Biochemist: The target is a PspA/IM30 family protein from Planctomycetota.

Target sequence: MSTSDVRNIDSLQRLRTGVLSMADSWEKTLQEIRISIHRADQYFGDEVPRYWRHQTELAERELTEAKDNLQQKQSSARAGDRVSALEAQKRVAAAKARLDLCRDRYRTAKSLAIEIRHQCDELLGPLADMTEHSDNLLPAAALKLGTLLEWLHRYADAAQLPVSPDEAFASPTGPPSDPPPDPPASDAP

Starting minibinder: SEEAAEKLREDVKEAIRQLPDGEITAKEFREKVAEPLEKFQEAIFEELDEVFEELEEELRENYGIDA

A model of the two together, with the target as the first chain:
Amino acid sequence: MSTSDVRNIDSLQRLRTGVLSMADSWEKTLQEIRISIHRADQYFGDEVPRYWRHQTELAERELTEAKDNLQQKQSSARAGDRVSALEAQKRVAAAKARLDLCRDRYRTAKSLAIEIRHQCDELLGPLADMTEHSDNLLPAAALKLGTLLEWLHRYADAAQLPVSPDEAFASPTGPPSDPPPDPPASDAP
Amino acid sequence: SEEAAEKLREDVKEAIRQLPDGEITAKEFREKVAEPLEKFQEAIFEELDEVFEELEEELRENYGIDA
């Protein structure tokens, strides 16, 4: 086996190693993307709407408390209570504004959650297609290369065996090879 | 394909970052993920085709083997 043949086998081995490394990198990248999409779906689908629902509940409580406080201040005839009634009116206005904001944010969050789920589901098909290719195509390519390398290694090893006429006739020509019964090399050359 | 994989990861991260600020819609988010995903797939298949073309050429030239 020549030096050129040894270099070519090493080149094919590096190519096979590269294909396997690429398959591993491809699979890891797709899994990272799938995880990222799932986390986005969980965050916008569950966490954000839950946050704004809670904020809405808090804002409803504050508005109720502000309205009760205003009613209490308005029932007093004292002059100091008129100033307090103005501050209570400001508190009610602020509570209404906050509640309106929270309700709008909750409504928007629920709408986004539905749409994000739909758009994430639309991505599952392409990701599954790419995952199928990673699981089937790249390992099949690596298997083909491995088979070729096994054949090339057998050729290299056979070329280094001590030569005998019977063994040379038994090389892969098909099943079964009949070795000649006559002694080889009864005549010189 | 390493470069394409890095671009895919960065584009997905950026698209996820833009959603809370309202800079993009959910459909725009999907498009911002789908486009680099398709580009990554194209890059991988192109690289794979090049690998098999190199293998086929090496086998033909050095070993006389047709793929």

Structural biologist: The structures and effects on binding are a prediction model's presumably sensible guesses, and none is measured.

Biochemist: What does E47L do to the binder?

Structural biologist: It is expected to reduce affinity. E47, in helix 2, rests against target M22. Leucine might seem a natural partner for methionine, yet the mutant cannot be placed reliably on the target, so contacts offer no explanation.

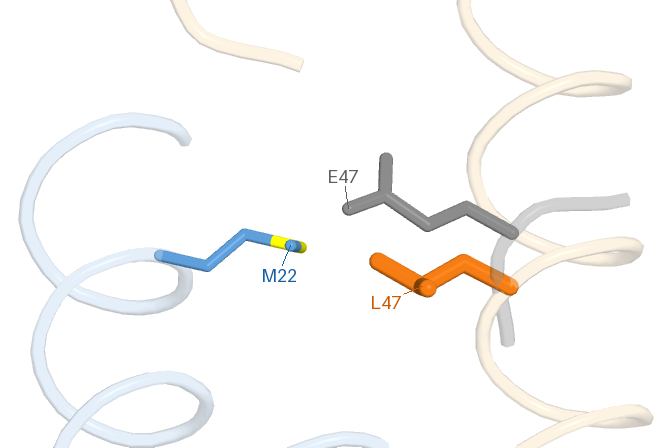
E47L beside target M22, with the old side chain gray, the new one orange and target residues blue. The close-ups each come from a single predicted structure, whose polar contacts are dashed; the text goes by what most predictions agree on, which may be fewer bonds.

Biochemist: And I16V, in helix 1?

Structural biologist: It ranks worse than the start. Isoleucine lies against target S36 and A40, whereas valine, a carbon shorter, only grazes A40. The extra reach probably matters.

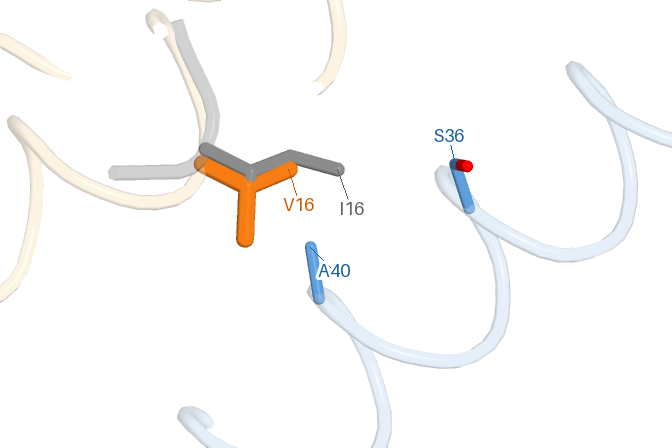
I16V with target S36 and A40.

Biochemist: What about L19E, E58L and L59M together?

Structural biologist: That mutant is predicted to bind far more weakly. In the starting binder, L19 nestles against target F44 and I116, while E58 skims target N8, S11 and L12, and L59 skims L148. The mutant has no dependable placement. Charge in L19's greasy surroundings is a plausible cause, though not isolated here.

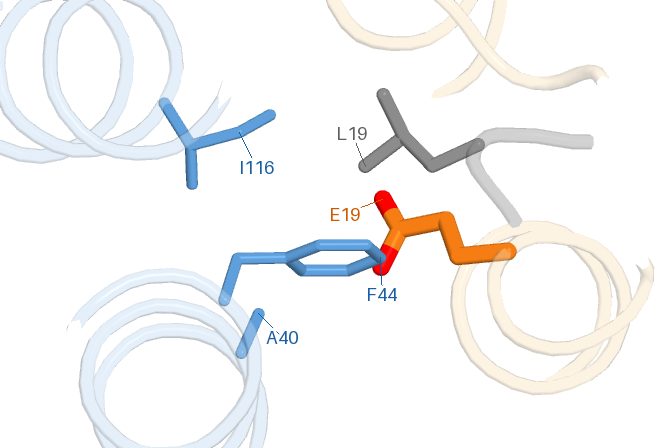
L19E with target A40, F44 and I116.

Biochemist: How does A26P fare?

Structural biologist: It is expected to enhance affinity, and becomes the running best. Proline keeps alanine's contacts with target E115 and I116 and adds L112. Near the start of helix 2, its ring may supply nonpolar surface without disrupting the helix. Elsewhere, binder Q41 gains a hydrogen bond to target H133.

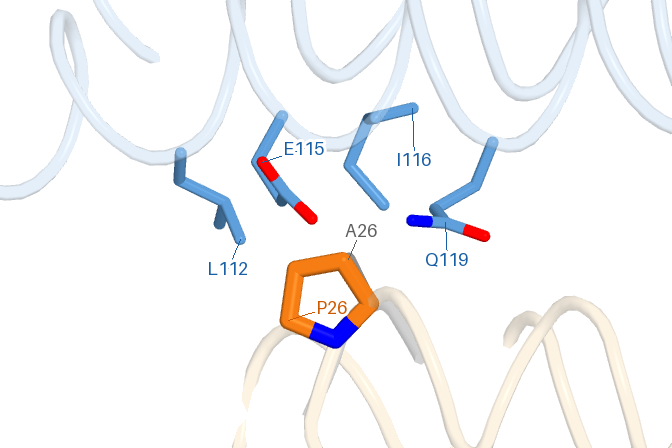
A26P with target L112, E115, I116 and Q119.

Biochemist: Farther along that helix, L55F?

Structural biologist: This mutant is predicted to bind more tightly, so F55 is carried forward. Leucine meets target L145 and L148; phenylalanine also reaches L12, L15 and L149. The larger ring seems to fill this leucine-lined patch more completely.

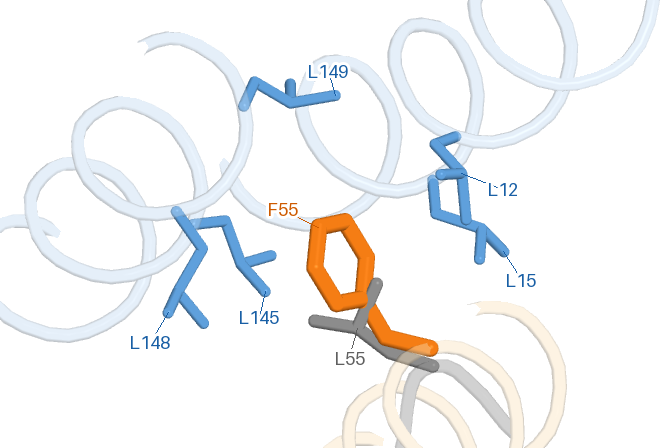
L55F with target L12, L15, L145, L148 and L149.

Biochemist: And F55D at the same spot?

Structural biologist: It ranks far worse. Aspartate holds no lasting contact with the target, and binder R9 loses its salt bridge to target E32. A short, charged side chain is presumably ill suited to the leucines that surround phenylalanine.

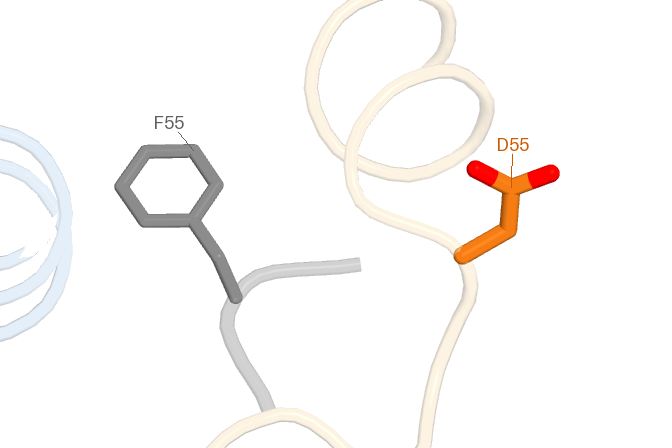
F55D, with the earlier binder overlaid on the mutant's pose.

Biochemist: What comes of V51I?

Structural biologist: Predicted affinity is about the same, so valine stays. In helix 2, it brushes target L15, V19, M22 and L145. Isoleucine sits more snugly against L15 and V19, to no evident benefit.

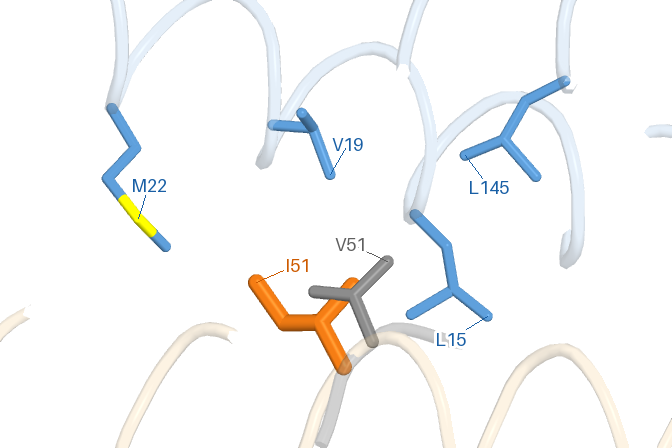
V51I with target L15, V19, M22 and L145.

Biochemist: What about L19D alone?

Structural biologist: It is expected to reduce affinity sharply. With aspartate replacing the leucine against target F44 and I116, no convincing bound arrangement emerges. This suggests the patch needs a hydrophobic partner, consistent with the mutant containing L19E.

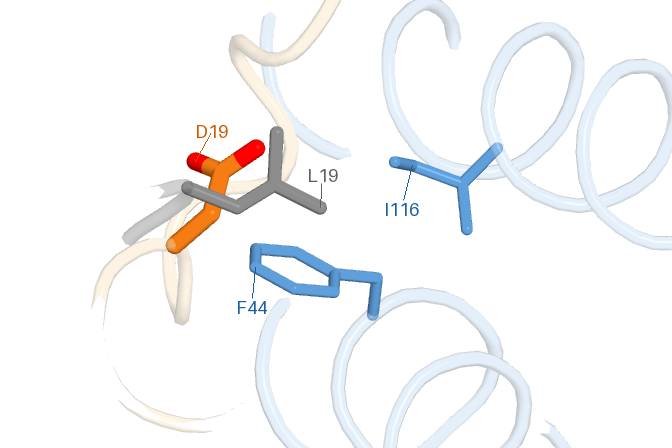
L19D overlaid on the earlier design's pose, with target F44 and I116.

Biochemist: Suppose I44N and E58I come together in helix 2?

Structural biologist: The pair ranks better and joins the running best. N44 keeps isoleucine's contact with target W26 but gives up L138. I58 retains glutamate's contact with target L12, plausibly a better match for a nonpolar side chain, and adds N8. Binder Y63 also gains hydrogen bonds to target D5 and N8. Neither change can be credited alone.

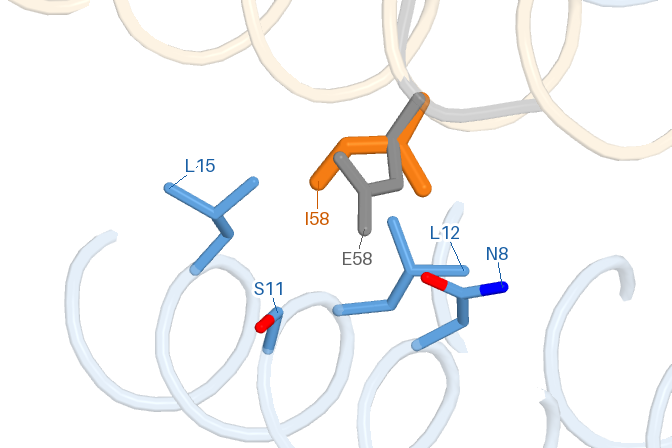
E58I with target N8, S11, L12 and L15.

Biochemist: Then what does Y63F do?

Structural biologist: It leaves expected affinity essentially unchanged, and tyrosine remains. Removing the hydroxyl, late in helix 2, costs those hydrogen bonds, but the ring still meets target N8 and L152 and now lies against D5 and I9. The effects may offset each other.

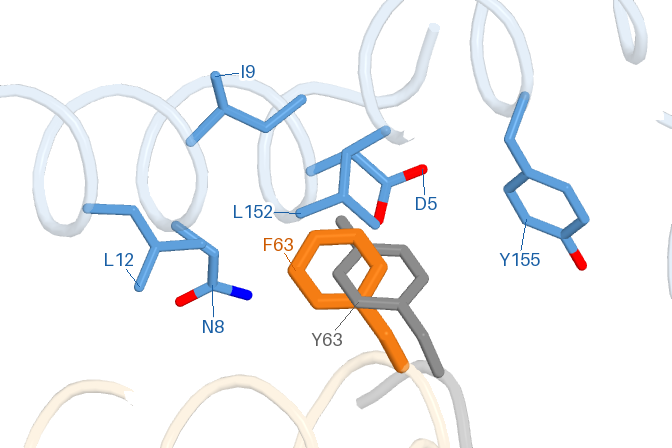
Y63F with target D5, N8, I9, L12, L152 and Y155.

Biochemist: Back in helix 1, A5G with L8A?

Structural biologist: Weaker binding is predicted. Binder position 5 only grazes target T29 either way, while shortening L8 removes most of its contact with target I33. Binder E2 also loses its hydrogen bond to target S25. Lost hydrophobic packing could be responsible, though glycine may also loosen the helix.

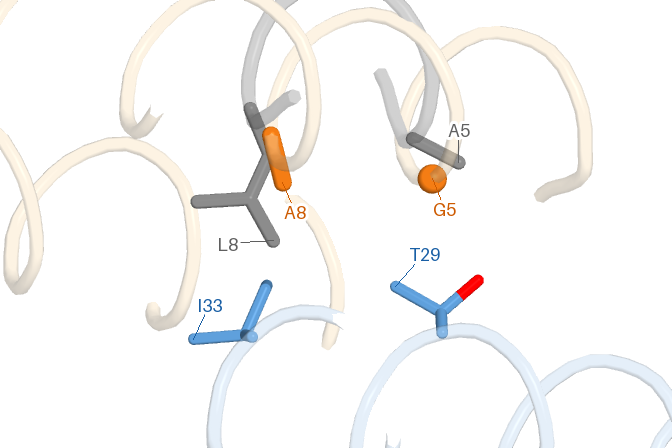
L8A and A5G with target T29 and I33.

Biochemist: And A5G with P20V and K27E?

Structural biologist: This combination is expected to enhance affinity, and all three changes are kept. At the end of helix 1, valine preserves proline's contact with target F44 and adds Y43, while binder I16 gains contact with target A40. Binder positions 5 and 27 still just skim target T29 and Q119, respectively. Better coverage of the aromatic patch may help, but valine's contribution is not isolated.

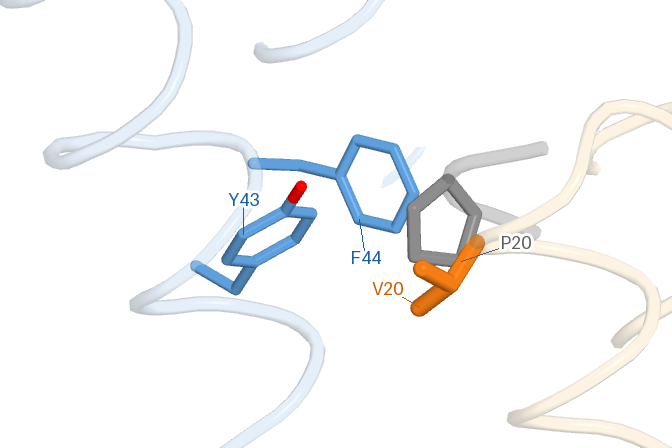
P20V with target Y43 and F44.

Biochemist: How about L19K, V20W and F40N?

Structural biologist: The mutant ranks far worse, and its position on the target is uncertain. In the running best, L19 and V20 together cover target Y43, F44 and I116, while F40, in helix 2, meets target W26, T29, L30 and M130. Lysine and asparagine put polar groups at largely hydrophobic sites, and tryptophan may crowd its neighbors. Any of these could contribute.

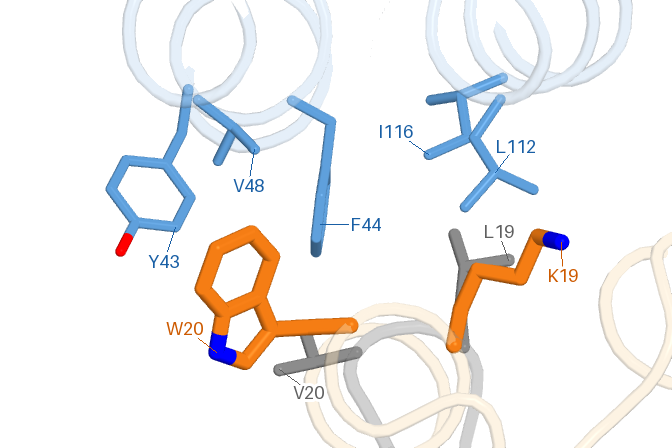
V20W and L19K with target Y43, F44, V48, L112 and I116.

Biochemist: What if Q41E accompanies Y63F?

Structural biologist: The ranking hardly moves, so neither is adopted. In helix 2, E41 keeps glutamine's contact with target M130 and hydrogen bond to H133, and adds contact with W26. F63 again trades hydrogen bonds for contact with target I9. Binder N44 loses a hydrogen bond it makes to target W26 in the running best.

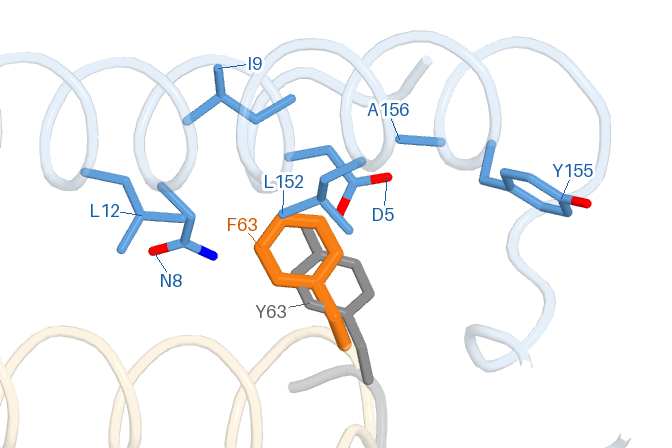
Y63F with nearby target residues, including D5, N8, I9 and L152.

Biochemist: And Q41E with F52L?

Structural biologist: Predicted binding is much the same, and the running best stands. E41 preserves the interactions with target M130 and H133. Farther along helix 2, the smaller L52 keeps target L145 but loses A141, which appears tolerable in this pairing.

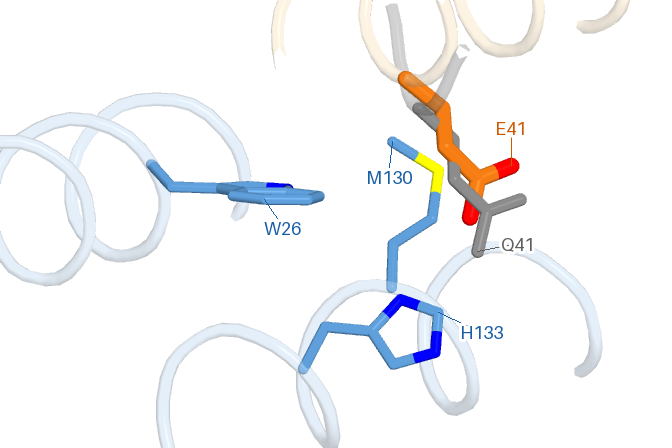
Q41E with target W26, M130 and H133.

Biochemist: What happens with R9N and V51W?

Structural biologist: They are expected to reduce affinity. Binder R9 has a salt bridge to target E32 and a hydrogen bond to T29; neutral asparagine loses both, though it hydrogen-bonds to E32. Tryptophan adds target G18 and V19 to valine's L15 and M22, but binder L48 loses target V19. Either the missing charge or the added bulk might be responsible.

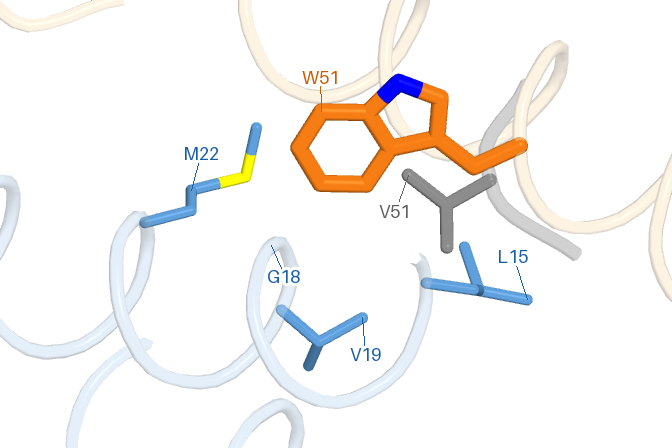
V51W with target L15, G18, V19 and M22.

Biochemist: And V51I on the present running best?

Structural biologist: It again ranks about the same and is not kept. Isoleucine stays against target L15 and exchanges M22 for V19, apparently an even trade of hydrophobic contacts.

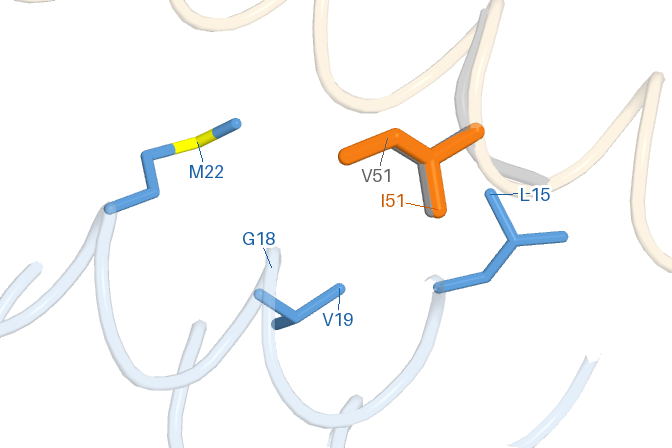
V51I with target L15, G18, V19 and M22.

Biochemist: Which design is best overall?

Structural biologist: The one carrying A5G, P20V, A26P, K27E, I44N, L55F and E58I. It is predicted to bind far more tightly than the start, with a confidently modelled interface.

Final sequence: SEEAGEKLREDVKEAIRQLVDGEITPEEFREKVAEPLEKFQEANFEELDEVFEEFEEILRENYGIDA

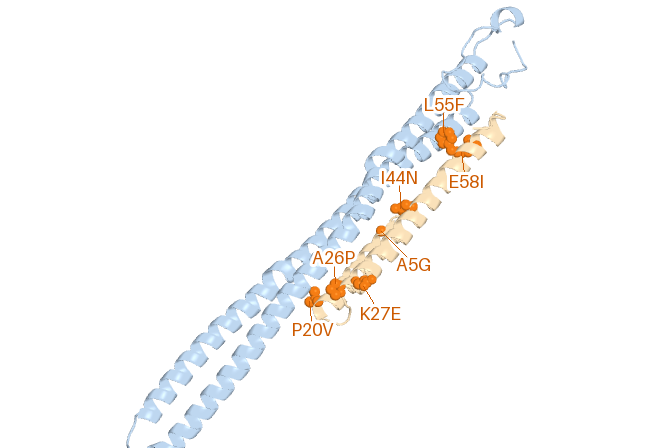
The final complex, with the target pale blue, the binder pale orange and side chains that differ from the start as orange spheres.

Biochemist: So what does this target want from a binder?

Structural biologist: The predictions favor a long hydrophobic face across both helices. Single changes support phenylalanine at binder position 55 among the target's leucines, proline at 26 beside target L112 and I116, leucine at 19 against target F44 and I116, and isoleucine over valine at 16. Combined changes suggest, less firmly, keeping the binder's nonpolar L8, V20, F40 and I58, plus a positive R9 opposite target E32.

They disfavor charge at binder positions 19 and 55, trimming helix 1's hydrophobic side chains, and leucine in place of E47. There is latitude for isoleucine at 51, phenylalanine at 63 and, in the pairings seen, glutamate at 41 and leucine at 52. Extra contact alone does not guarantee tighter predicted binding.